Mutating a minibinder against a DUF3293 protein

The target is a DUF3293 domain-containing protein from Methylobacteriaceae.

Target sequence: MFDVDQNEAAFTFDLDEEDELVTYGVGPCIAIAVVNQTQAWAGLCHYDNVHHRTPDLRGFLSAARQACEPGDAVEVWFGGGDNTDPETADEVNRAREAAQAAVQAYFPLTQQPLWLDAGGAYTVIVSATSADIAFELAPDDWSTGQ

Starting binder sequence: NNPRSYANREKIKEFDEELYQRVKRDYEIAKILEEAAKDSDDFPENVKRLAEQLKKMLEYLEKLKAAQ

Predicted starting complex, target first:
């Protein structure tokens, strides 16, 4: 798996040695995952839209959209945006809205966004080979019992 | 472990047209992504690495084709 750090984006192909992308700790941040099943590639973006400009998110989406052909089987999922901290909730809510608008500008919205209304964080895994996208709630460490 | 992965190119001894066309397509996609990355500071070097590995694979396959 290739690790996508906060404020990074990456792509991979099913012929790459690391044909999966993973990002951890998507709490208030937003992750966007794209798979193109027809062409067998995947993209993953982990952005802190609270502290970063929206154009970087659109750069990832524009690149992914330009790589697609009409009729390709494309799946897009996005989520995170834990807004349960009142000190940052307004900024996170604006980031959620900006991310949804950005995704919609490049891809049809076929799934509900995976917003963390109850808090927590996702681990996000995408596979170019299987064309799978997984947003999994990060397990609590075994000392916290969540 | 994909035997057709870019890391295994030197294990490929005979030209395979299907693989060649697939690598050509992947290279063109990687070039599109690399060009889009020029307008962003947030893209990691992985797209540049992918394009370089695909170019090497493509050149290797072209040499196999020419040797037929």

Nothing here was measured in a lab: the structures are predictions, and each effect is judged from the computed interface.

The first step is L33Y. In the binder's first helix, L33 rests against target F11, A63 and A67. Predicted affinity is far lower with tyrosine, and the binder can no longer be placed reliably on the target. This nonpolar patch probably lacks room for a larger ring with a polar tip. The starting design remains the reference, the design each step builds on and is compared with.

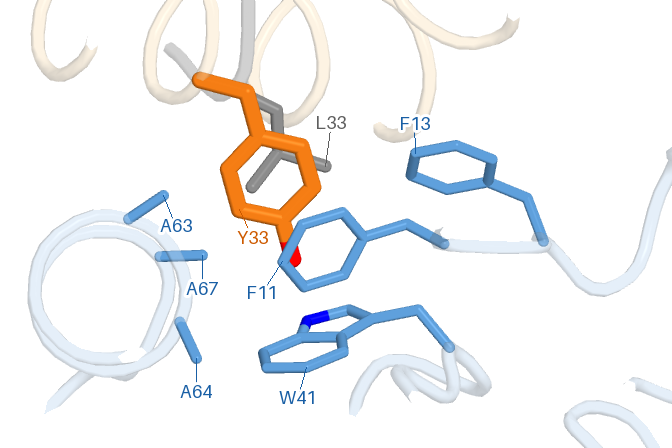
L33Y, with the old side chain in gray, the new one in orange, and target residues including F11, A63 and A67 in blue. These views use one predicted model apiece and draw its polar contacts as dashes; the description keeps to bonds found in a majority of the models.

R4Y changes a binder loop residue that only grazes target L15. The mutation is predicted to impair binding and is dropped. Tyrosine grazes L15 just as lightly, and binder V47 gains contact with target F11, so the contacts do not explain the loss.

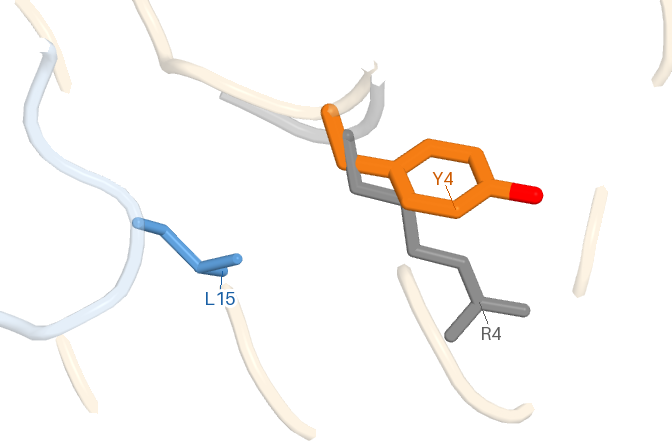
R4Y beside target L15.

In the second helix, L50W replaces a leucine lying against target F11 and D16. The variant ranks far worse and yields no trustworthy model of the complex. The bulky indole may keep the helix from settling against the target's strand.

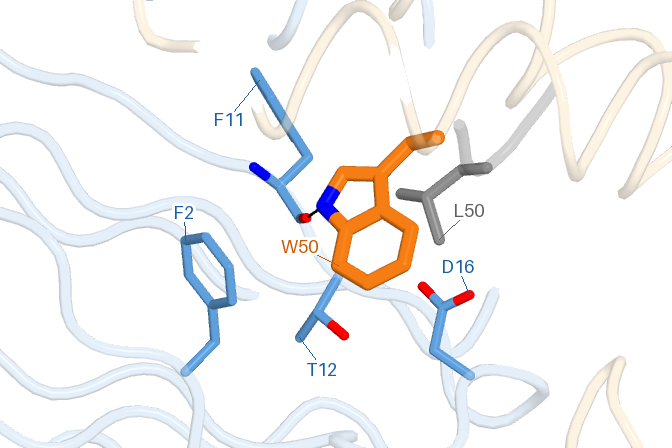
L50W with target F2, F11, T12 and D16.

One turn along, Q53K alters a glutamine with no consistent target contact. Predicted affinity is higher, and this design becomes the reference. The lysine forms salt bridges with target D16 and E17. Binder R49 and L50 let go of D16, while binder R22 gains contact with target L15. A positive charge that reaches both acids of this target loop likely outweighs the lost contacts.

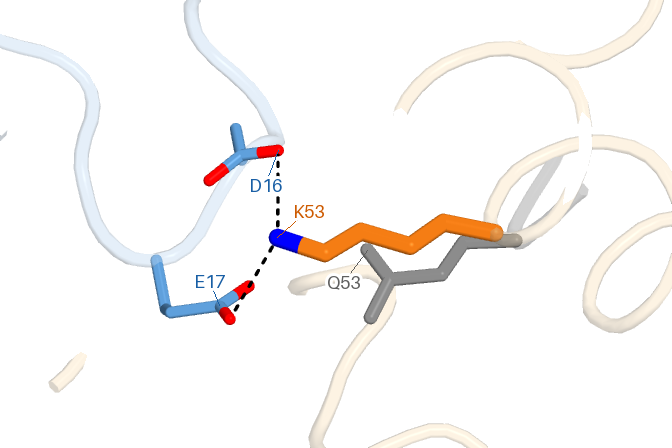
Q53K with target D16 and E17.

N2I/Y6F changes the binder's N-terminal loop. N2 brushes target D14 and L15, while Y6 lies against target L15 and D16 and shares a backbone hydrogen bond with L15. The pair is predicted to destabilize the complex and is discarded. Neither new residue keeps a steady hold, and despite some gains elsewhere, binder K53 loses its bridge to target E17. The loop seems to shift, though either mutation could be the cause.

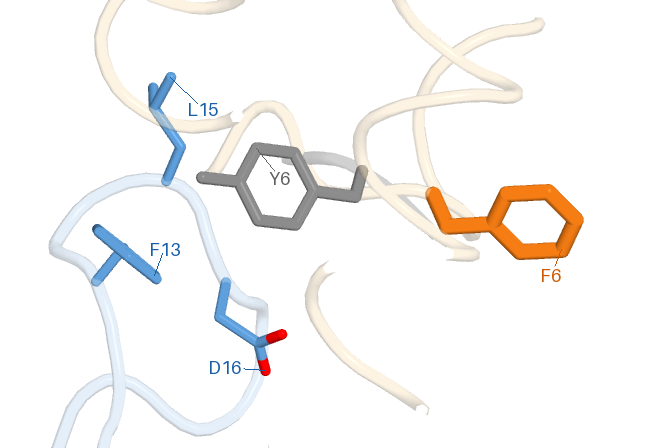
Y6F with target F13, L15 and D16.

Next comes I29L/K53R. Binder I29 nestles among target F13, Q39 and W41, and binder K53 bridges target D16 and E17. Conservative as they look, together they are predicted to be very damaging. Leucine trades target W41 for A67, arginine bridges only D16, and binder Y6 loses its packing against the target loop. Side-chain shape may matter at either site, but this step cannot separate them.

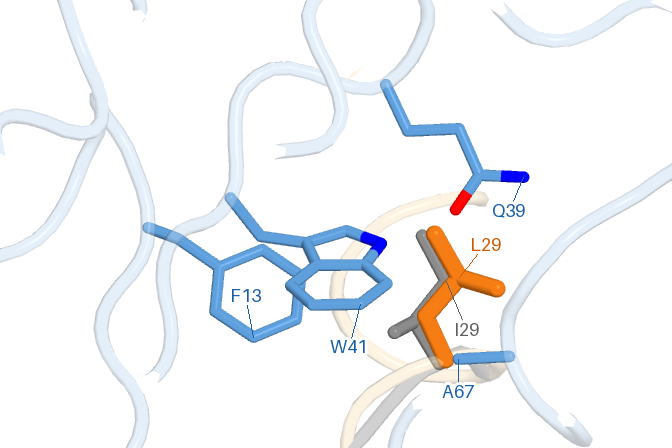
I29L among target F13, Q39, W41 and A67.

Y6N/D39R replaces the tyrosine that sits on target L15 and D16, along with a first-helix aspartate that has no regular target partner. Predicted affinity is much lower. Binder N6 makes no lasting contact, R39 only skims target Q66, and binder K53 loses target E17. Losing the tyrosine's grip is a plausible cause, although D39R may contribute.

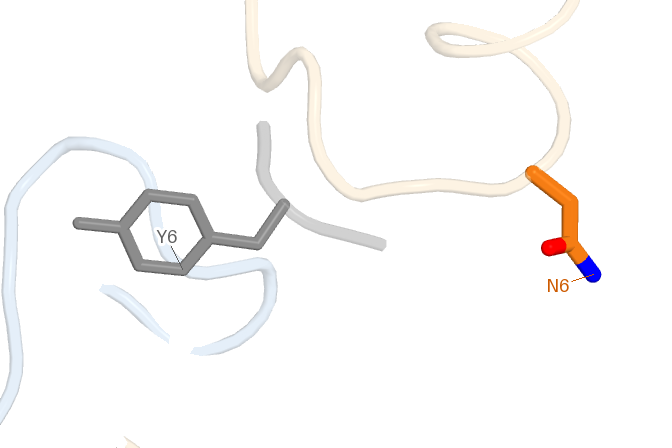
Y6N, with the old binder laid onto the new pose and no target residue near enough to draw.

M57L changes a second-helix methionine that makes no steady contact with the target. It ranks far worse. Leucine also stays clear of the target, yet binder K53 loses its bridge to target E17, and binder N2 gains a hydrogen bond to the backbone of target D14. The effect may be indirect, through the binder's own packing.

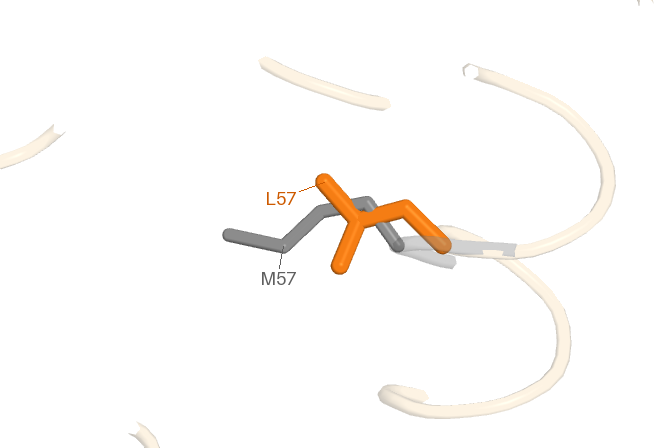
M57L, with no target residue near enough to draw.

R25Q removes a first-helix arginine that leans on target Q39 and hydrogen-bonds to its backbone. The mutation is predicted to be tolerated, with no clear gain, so the reference stays. Glutamine hardly reaches Q39, which suggests that the arginine's contacts add little.

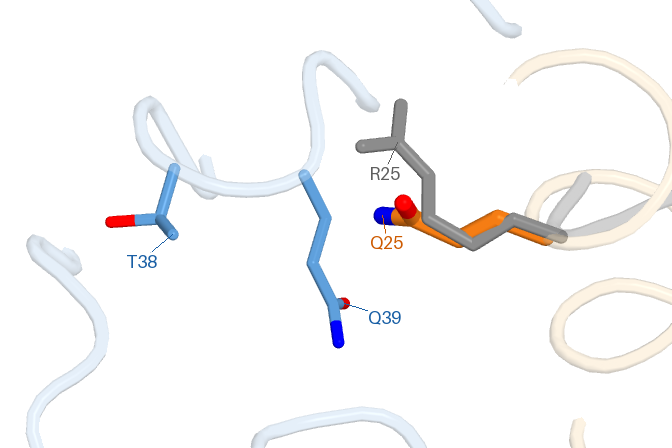
R25Q beside target T38 and Q39.

R25K/L54I revisits that arginine on target Q39 and also changes a second-helix leucine touching target F13. The pair is predicted to improve binding, and both mutations join Q53K in the reference. Binder K25 forms a salt bridge with target E69, while I54 stays on target F13. The new charge pair is an appealing explanation, but a better fit of isoleucine could also be responsible.

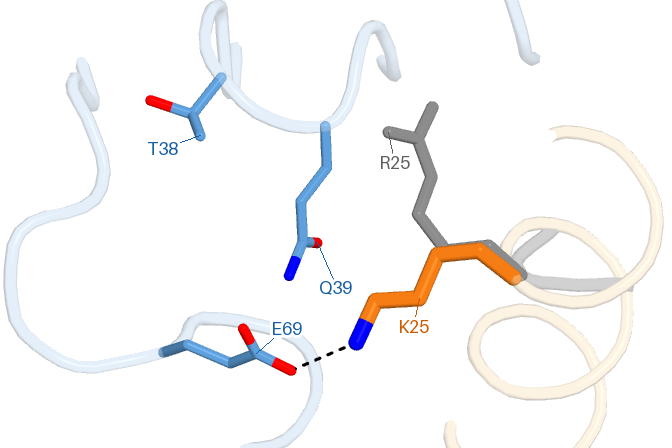
R25K with target T38, Q39 and E69.

D26L/K53Y replaces an aspartate lying on target F13 and the lysine paired with target D16 and E17. This step is predicted to impair binding severely. Leucine touches target F13 and W41, but tyrosine merely rests on target D16, and binder Y6 loses its hold on target F13 and L15. Giving up the salt bridges is the likely cost, though neither mutation is tested alone.

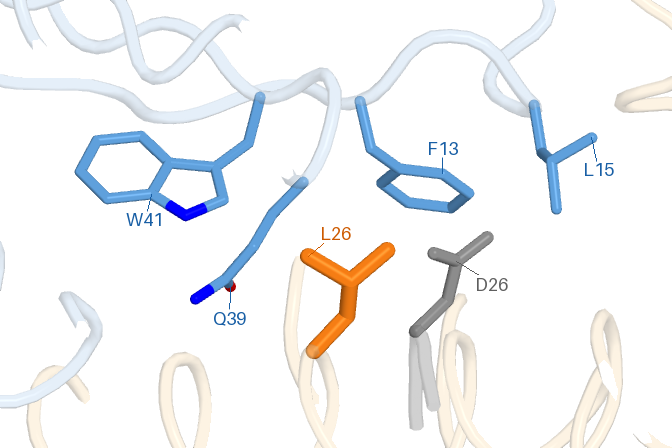
D26L with target F13, L15, Q39 and W41.

N46D/L50F alters the second helix. Binder N46 touches target F2 and A10 and hydrogen-bonds to the backbone of F11, while binder L50 now lies against target F13 and D16. Predicted affinity is far lower. Aspartate keeps only the F2 contact, and phenylalanine keeps the leucine's partners. A carboxylate cannot donate a hydrogen bond as an amide does, and extra bulk at position 50 may also hurt, as L50W suggests.

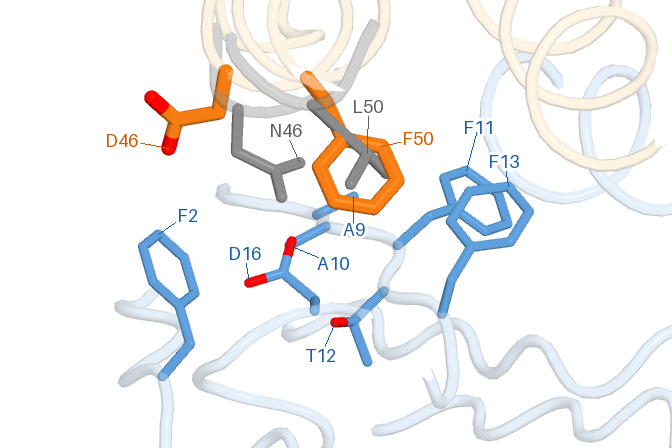
N46D/L50F with target residues including F2, A10, F11, F13 and D16.

In the loop between the binder's helices, D41S changes an aspartate with no persistent target contact. It ranks about the same and is not kept. Serine finds no partner either, so this side chain probably matters little here.

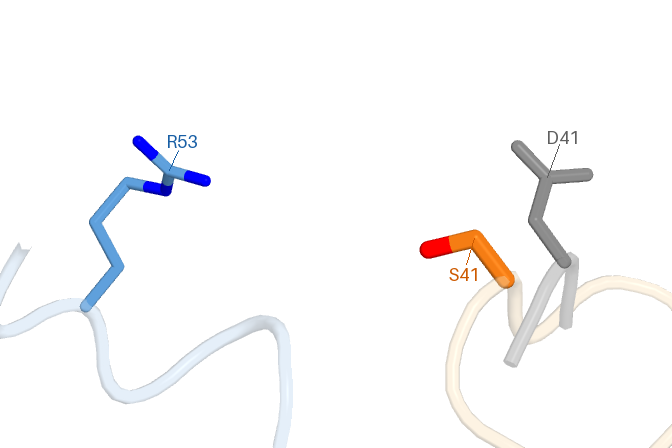
D41S with target R53.

D26H returns to the aspartate on target F13. Predicted affinity is essentially unchanged, and the reference keeps D26. Histidine retains F13, reaches target L15 and hydrogen-bonds to the backbone of target Q39, while binder R22 loses L15. The gains and the loss may cancel, so added contacts alone are an uncertain guide.

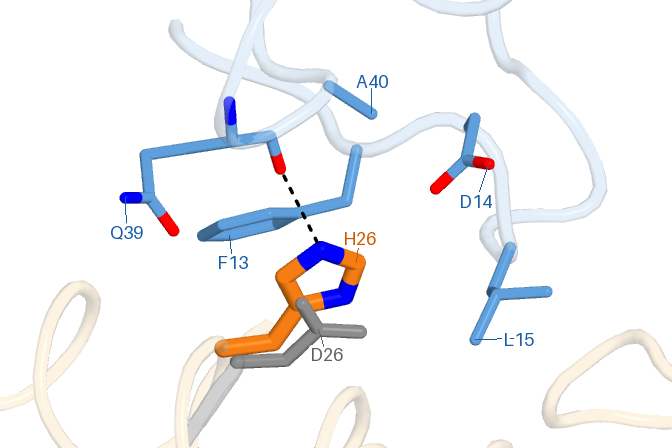
D26H with target F13, D14, L15, Q39 and A40.

A30D replaces a first-helix alanine in light contact with target F13. It is predicted to destabilize the complex greatly. Aspartate touches F13 just as lightly, but binder Y6 and I54 both come away from that ring. A charge that needs water probably disrupts the nonpolar cluster around it.

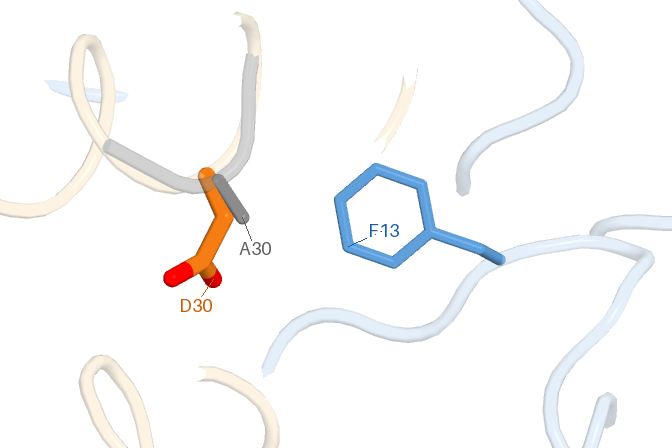
A30D beside target F13.

D42L changes an aspartate in the binder's connecting loop that sits against target D56, another negative charge. The mutation is predicted to be advantageous and enters the reference. Leucine contacts target N7, E8, A9 and D56, and its backbone hydrogen-bonds to that of A9. Relief of repulsion at this position and closer packing along the target strand probably both help, although binder D41 now lies near D56.

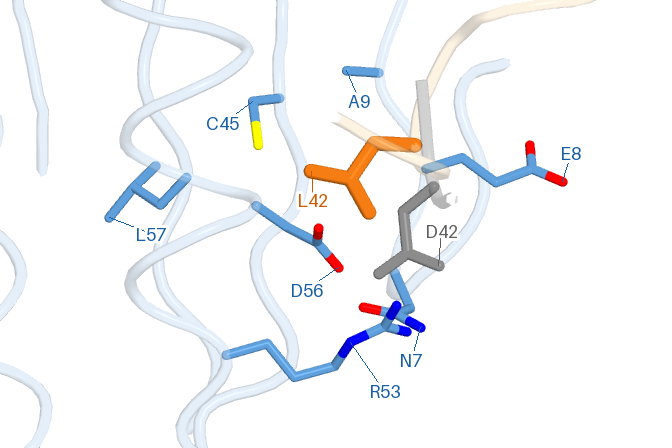
D42L with target residues including N7, E8, A9 and D56.

Y6V replaces the tyrosine that now touches target F13, L15 and D16 and shares a backbone hydrogen bond with L15. The variant ranks worse and is set aside. Valine has no stable contact, while binder N2 forms hydrogen bonds to the backbone of target D14, D16 and E17. These apparently do not make up for the tyrosine.

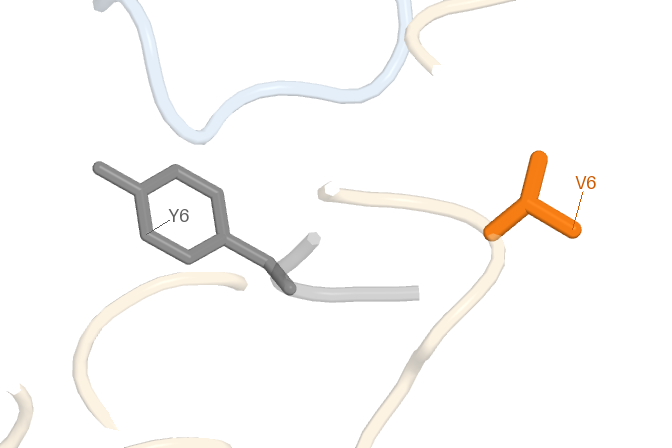
Y6V, with the old binder laid onto the new pose and no target residue close enough to show.

The best design carries R25K/D42L/Q53K/L54I. Its predicted affinity is far higher than that of the start, and its interface is modelled with confidence.

Final binder sequence: NNPRSYANREKIKEFDEELYQRVKKDYEIAKILEEAAKDSDLFPENVKRLAEKIKKMLEYLEKLKAAQ

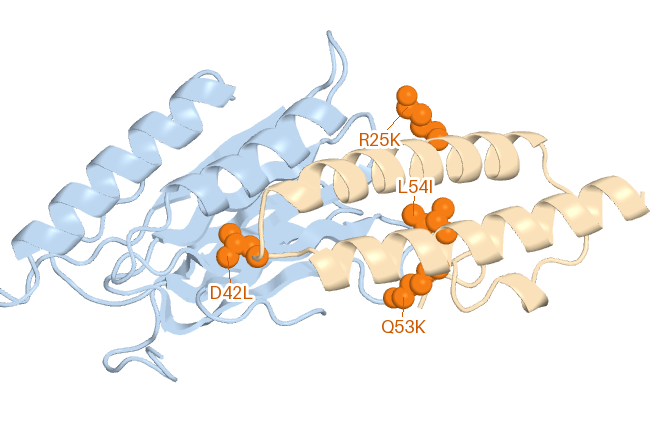
The final complex, with the target in pale blue, the binder in pale orange, and side chains that differ from the start as orange spheres.

Against this target, the predictions favor a closely fitted nonpolar center. Binder I29, L33, L50 and I54 cover target F11, F13, W41 and A63, and binder F43, which no step varies, spans the target's strand and helix. Medium-sized aliphatic side chains suit the helical positions, with a small alanine at 30. They also favor leucine over aspartate at binder position 42, beside target A9 and D56.

Around that center, the predictions favor lysine at binder position 53 for target D16 and E17, and tyrosine at 6 along target L15. Binder K25 pairs with target E69 and binder N46 bonds to the backbone of target F11, though support for both comes from paired mutations. They argue against large aromatic rings at binder positions 33 and 50, a negative charge at 30, and assuming that a residue without target contacts, such as binder M57, is free to change.